The target is a response regulatory domain-containing protein from Gordonia.

Target sequence: MTLVVLDDDAVVADHARTLFEANVPLAVVSNHYTAVVPFMLGNNGYTVALVADVDDPAQLGGAIAITEQRLGPVAAVIRYATDLPHRPSGSHSPASAA

Starting nanobody, numbered sequentially along the chain: EVQLVESGGGVVQPGGSLRLSCAASGFNLRNMGMSWVRQAPGKGPEWVSSISGNGGNILYADSVKGRFTISRDNSKNTLYLQMNSLRPEDTALYYCARDSFEVEDGVILLEFDHSSQGTLVTVSS

Backbone model:
Amino acid sequence: MTLVVLDDDAVVADHARTLFEANVPLAVVSNHYTAVVPFMLGNNGYTVALVADVDDPAQLGGAIAITEQRLGPVAAVIRYATDLPHRPSGSHSPASAA
Amino acid sequence: EVQLVESGGGVVQPGGSLRLSCAASGFNLRNMGMSWVRQAPGKGPEWVSSISGNGGNILYADSVKGRFTISRDNSKNTLYLQMNSLRPEDTALYYCARDSFEVEDGVILLEFDHSSQGTLVTVSS
Repeated sequence: MTLVVLDDDAVVADHARTLFEANVPLAVVSNHYTAVVPFMLGNNGYTVALVADVDDPAQLGGAIAITEQRLGPVAAVIRYATDLPHRPSGSHSPASAA
Repeated sequence: EVQLVESGGGVVQPGGSLRLSCAASGFNLRNMGMSWVRQAPGKGPEWVSSISGNGGNILYADSVKGRFTISRDNSKNTLYLQMNSLRPEDTALYYCARDSFEVEDGVILLEFDHSSQGTLVTVSS
């Protein structure tokens, strides 16, 4: 399953929204309540919303541990646009970076 | 039995004010985070505001900052939303929800485990 950190790149936040709308197992983590609370709305057990200091390795590790207890093993942690899987249409990707 | 019962909705002109109440039973508000959520006709739910169980964290959506105030009265076990300077886009069904959250080594898990039925707020000229 995928854990997404929401504080850095809008493209990453858009990716998390896509996973959320597809009912894919997802954890969202942010320093800010306002970033994660919208992912709690309409959630019926596919999403974990967490607030933590995302720059503190202990708190990020704790967020991963809570996620794994609730939704199963975390296979990917996505924070920056460069962490995203595959760009659209192979090597042509300027639109997805915005 | 956990119950949340809201009141205070109605019809108001733009620029007007309303105060919503959410009376809780079956648990103590002081131990739980609470949120207000709204859903406009034909739209998905929108988070409005939250207050933590200890009262130390209060958060607002950008669309309502400076106009809405979340509060609670632990002696009455009641959550409030004071809505001022109301606009037509604030028209929605407003309901309160209980956050079930844990704090472990500074990490907070947020969940809504109960919600009220909602009270309609209509802002029309």

Every structure and every effect on binding here is a computer prediction, and none has been measured.

Our first candidate makes the swap V107→Y in the binder's long CDR3 loop, and the predicted effect is negative. Valine nestles among the target's A52, Q59, G62, A63 and I66, whereas with tyrosine the binder cannot be placed reliably. The ring is probably too big for that spot. The starting design remains the template, our best design so far.

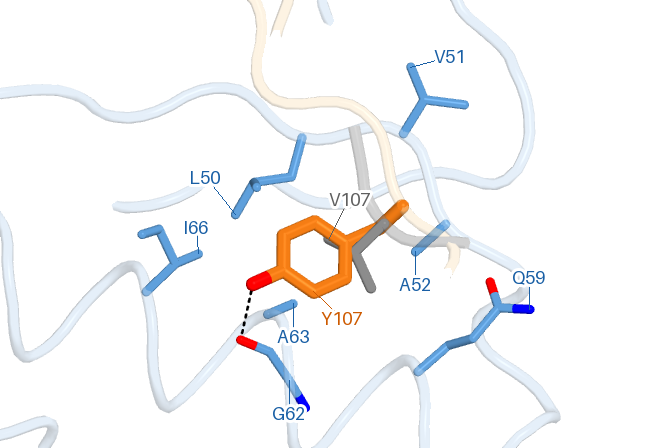
V107→Y near target A52, Q59, A63 and I66, with the old side chain gray, the new one orange and target residues blue. Dashes in these pictures mark polar contacts in a single prediction; a bond that most other predictions lack is treated as absent in the text.

Next comes D105→N + F112→G, both in CDR3, with a negative predicted effect. Binder D105 only grazes target Q59, while F112 rests against target M40 and L41. After the swaps, no dependable binding arrangement emerges. Stripping the ring from a hydrophobic patch is the likelier cause, though the pair doesn't separate the two changes.

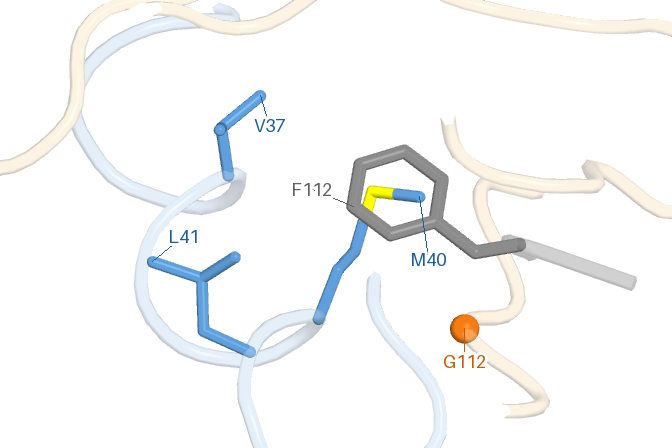
F112→G beside target V37, M40 and L41.

For L110→A, in the same loop, the predicted effect is positive. Leucine touches target Y33, M40 and V51; alanine keeps M40 and the backbone hydrogen bond to target A49. Meanwhile, binder S35 and S50 gain hydrogen bonds to target Y33, so the smaller side chain may let that tyrosine settle against the nanobody's body. This becomes the template.

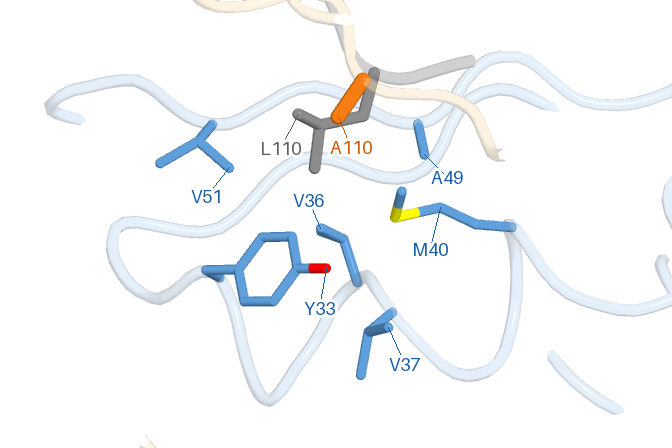
L110→A among target Y33, M40, A49 and V51.

Moving to CDR1, we have M32→Y, whose predicted effect is negative. Neither side chain makes lasting contact with the target, but the hydrogen bond from binder S50 to target Y33 disappears. The cost is presumably indirect, perhaps through a change in how the binder's loops sit.

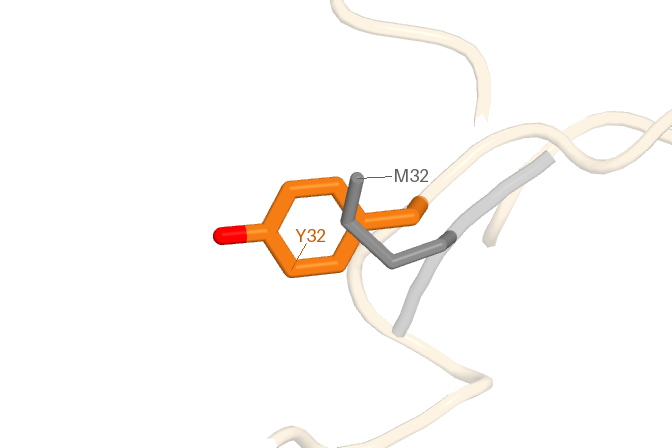
M32→Y, with no target residue near enough to draw.

What about G33→F + S100→R, in CDR1 and CDR3? The predicted effect is neutral, and the template stays. Binder F33 and A110 now touch target Y33, but the hydrogen bonds it received from binder S35 and S50 are gone. The new arginine also brings a positive charge close to the target's positive R70. Gains and costs plausibly cancel.

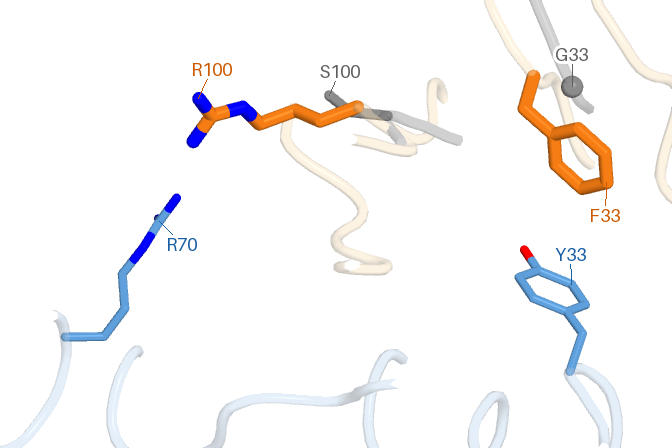
G33→F + S100→R with target Y33 and R70.

The candidate F101→L + F112→L trades two CDR3 rings for leucines, and its predicted effect is negative. Binder position 101 still meets target Y33. Position 112 holds on to target M40 and L41 but no longer reaches target V37. The smaller side chains may cover this surface less fully, and either swap could be responsible.

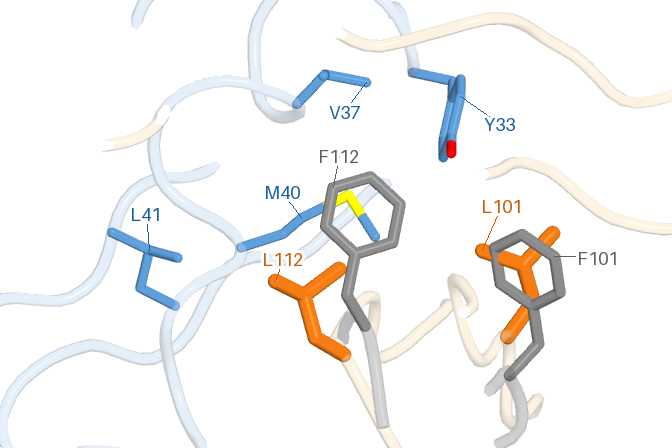
F101→L + F112→L against target Y33, V37, M40 and L41.

With A110→F + I112 taking the place of the ring through F112→I, the predicted effect is positive. Binder F110 keeps its contact with target M40 and its backbone bond to A49, and now packs against A49 too. I112 gives up target V37 and L41, keeps M40 and adds a backbone hydrogen bond to N43.

Elsewhere, binder W47 meets target M40, binder A61 meets target Y33, and binder S100 bonds to target R70, although the bonds from binder S35 and S50 are lost. The interface appears to repack around M40, so a small residue at 110 is not a general requirement. Both swaps enter the template.

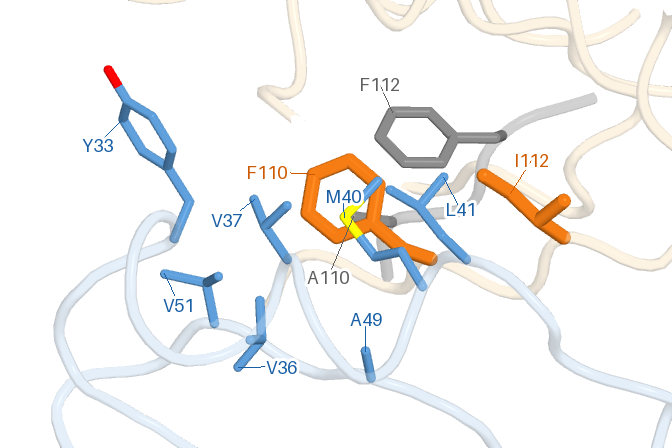
A110→F + F112→I around target Y33, M40, L41 and A49.

Now take E104→I + F110→A, both in CDR3: the predicted effect is strongly negative. Isoleucine reaches target I66, where glutamate had no stable partner. Alanine keeps the backbone bond to target A49 but loses the packing there. The binder shifts, and its framework residues P45, W47 and A61 lose contact with target L41, M40 and Y33, respectively. Removing the ring may undo the earlier repacking, though neither swap is tested alone.

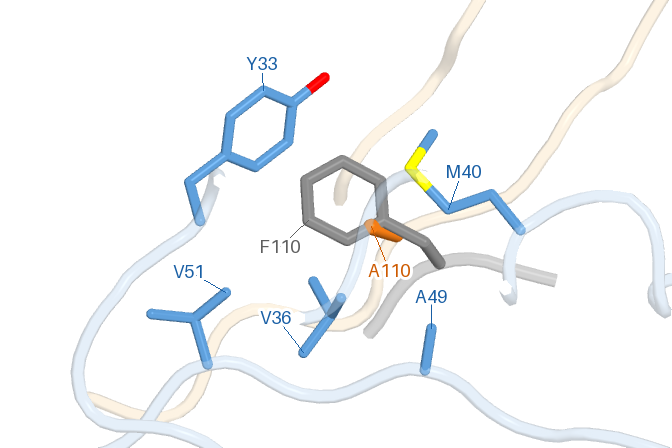
F110→A near target Y33, M40, A49 and V51.

G33→Q + F101→L, in CDR1 and CDR3, has a strongly negative predicted effect. Unlike glycine, the glutamine touches target Y33 and hydrogen bonds to it, while binder position 101 has no lasting contact before or after. The contacts of binder W47 with target M40, A61 with Y33, and S100 with R70 vanish, but others form, including a salt bridge from binder E102 to target R70. The contacts alone don't explain so large a drop.

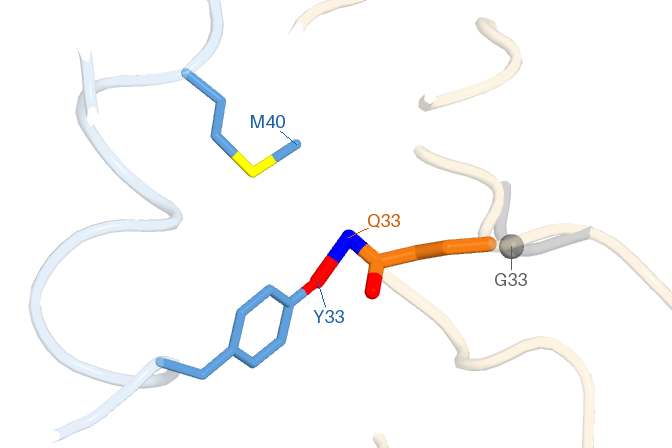
G33→Q beside target Y33 and M40, with the old binder laid onto the new pose.

When the candidate is G33→Q + E111→S, the predicted effect is negative. Glutamine again bonds to target Y33. In CDR3, E111 lies against target V48 and forms a salt bridge with R70; serine does neither and merely brushes target M40. The binder also shifts. Both candidates carrying Q33 fare worse, so its extra hydrogen bond seems insufficient to offset what is lost.

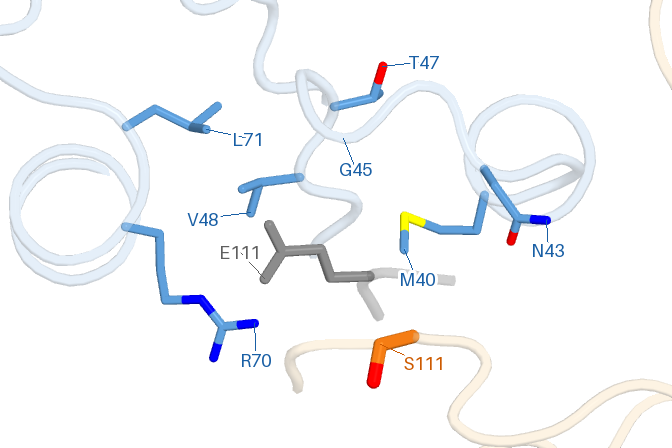
E111→S with target M40, V48, R70 and their neighbors.

Combining F110→A + E111→S gives a strongly negative predicted effect. The backbone bond to target A49 survives, but these two positions lose their packing against target A49 and V48, along with E111's salt bridge to target R70. The binder moves, and although its E102 picks up R70, that is not enough. Backbone pairing here seems to need support from the side chains.

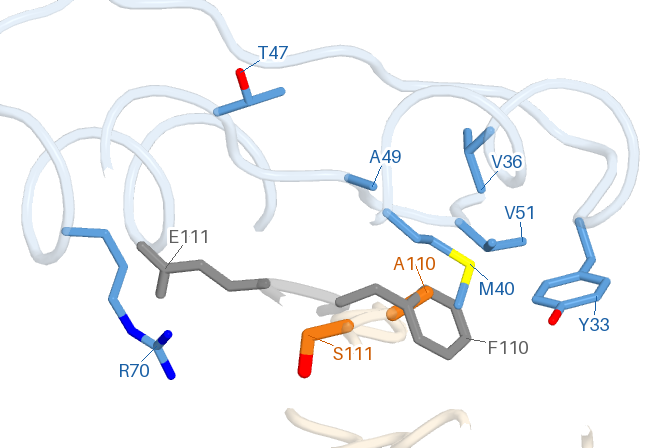
F110→A + E111→S near target M40, T47, A49 and R70.

We turn to S100→N + E104→I, within CDR3, and the predicted effect is positive. Asparagine gives up serine's hydrogen bond and only skims target R70. Isoleucine gives the previously unengaged position 104 a hydrophobic partner in target I66, and binder I108 and F110 both gain contact with target Y33. Added nonpolar packing may outweigh the lost bond, and both swaps join the template. Since I104 is tolerated here, F110→A looks the likelier culprit in their earlier pairing.

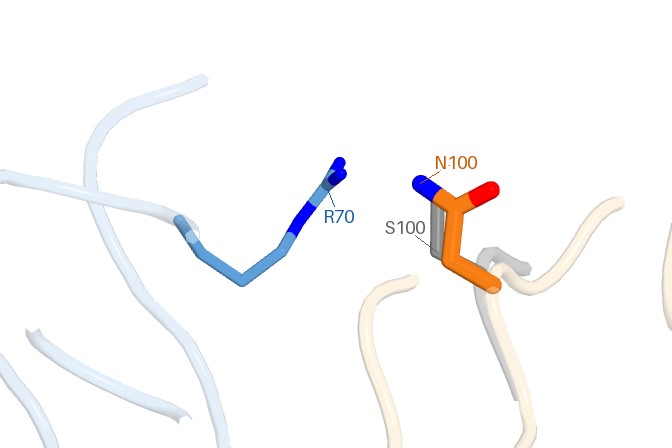
S100→N next to target R70.

Further along the loop, I108→Y + E111→K has a predicted effect that is strongly negative. Tyrosine preserves the contact with target Y33 and the backbone bond to V51, but loses isoleucine's packing against V51. Lysine still touches target V48, yet replaces the salt bridge to target R70 with a charge of the same sign. That reversal is a natural suspect, though the tyrosine may contribute.

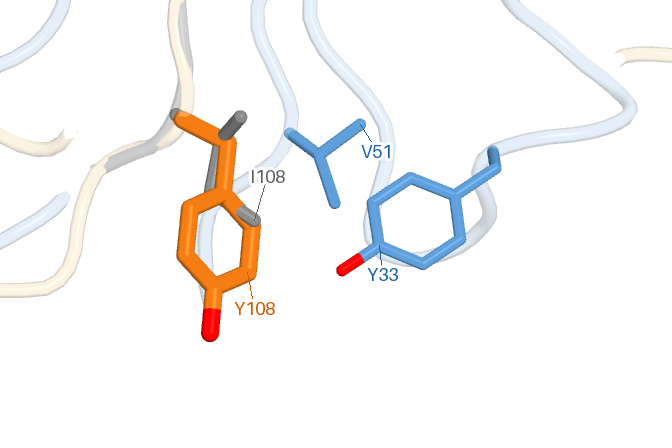
I108→Y alongside target Y33 and V51.

Consider E111→W + I112→F, for which the predicted effect is positive. Tryptophan sacrifices the salt bridge but spreads across target G45, V48, R70 and L71, and hydrogen bonds to the backbone of G45. Where I112 touches only target M40, phenylalanine also lies against N43, and its backbone bonds to target N43 and G45. Broad packing and a closer fit to this target loop apparently more than replace the charge pair. This candidate is the new template.

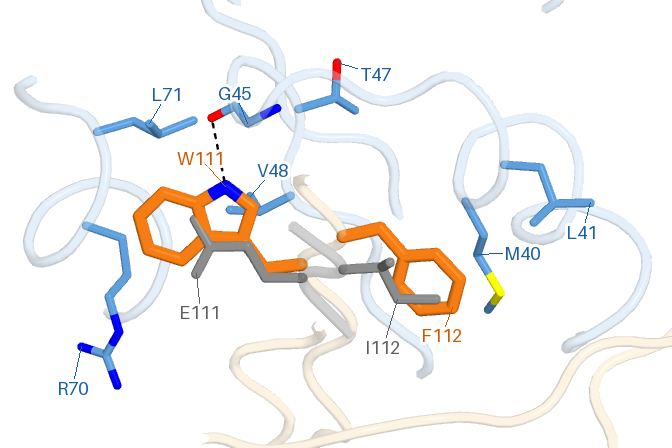
E111→W + I112→F among target M40, G45, V48, R70 and L71.

The CDR3 pair V107→W + H114→Y produces a strongly negative predicted effect. Valine sits among target L50, A52, Q59, A63 and I66, while histidine has just a glancing contact with target N43. With the swaps, the complex can no longer be modelled with confidence. This echoes the tyrosine at 107 and suggests crowding, although a role for position 114 can't be excluded.

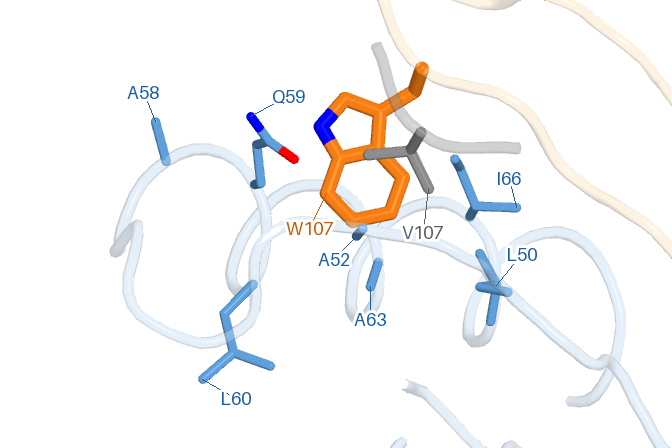
V107→W amid target L50, A52, Q59, A63 and I66.

E102→D + D113→Q alters two acidic CDR3 residues, and the predicted effect is strongly negative. Aspartate, one carbon shorter, loses glutamate's salt bridge to target R70, and glutamine loses D113's faint contacts with target N43, N44 and G45. Binder I108 and F110 also let go of target Y33, and F112 loses its bond to target N43. Reach may matter as much as charge at 102, but the two swaps aren't separated.

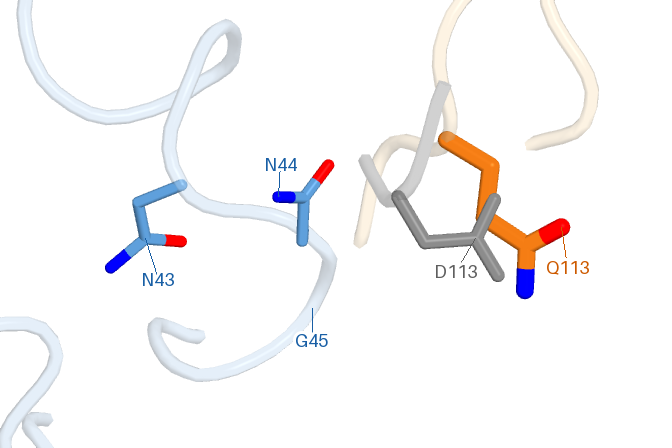
D113→Q by target N43, N44 and G45.

The best design overall is therefore the template that came from E111→W + I112→F. Relative to the start it carries S100→N + E104→I + L110→F + E111→W, with position 112 back at phenylalanine. The combined predicted effect is strongly positive, and the interface is modelled with confidence.

Final sequence: EVQLVESGGGVVQPGGSLRLSCAASGFNLRNMGMSWVRQAPGKGPEWVSSISGNGGNILYADSVKGRFTISRDNSKNTLYLQMNSLRPEDTALYYCARDNFEVIDGVILFWFDHSSQGTLVTVSS

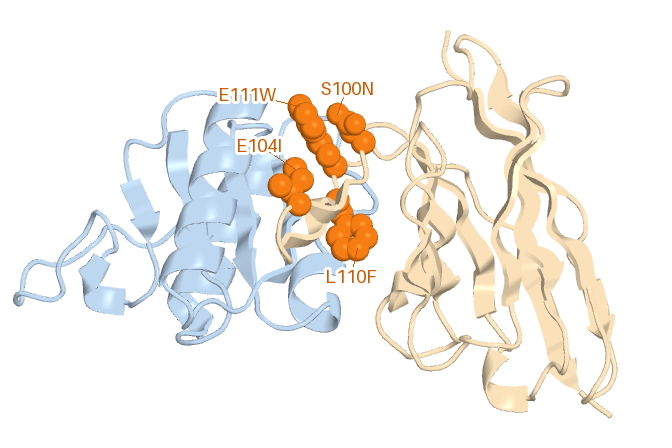
The whole final complex, with the target pale blue, the binder pale orange and side chains that differ from the start as orange spheres.

So what does this target want? The predictions favor a CDR3 that runs along its strand and adjoining loop, with backbone hydrogen bonds from binder 108, 110 and 112 to target V51, A49 and G45. They favor hydrophobic side chains along that stretch: compact valine at 107, aliphatic I108 and L109, and aromatic rings at 110, 111 and 112. The two phenylalanines share target M40, while the tryptophan spans target V48, R70 and L71.

Around that core, the favored design has isoleucine at 104 against target I66 and a glutamate at 102 long enough to reach target R70. From the binder's framework, V37 and Y95 cover target L41, P45 meets target V37, and W47 lies against target Y33 and M40.

The predictions argue against large rings at binder 107 and tyrosine at 32. With less certainty, because the swaps come in pairs, they also disfavor glutamine at 33, a shorter acid at 102, serine or lysine at 111, glycine at 112, and alanine at 110 when 112 is isoleucine.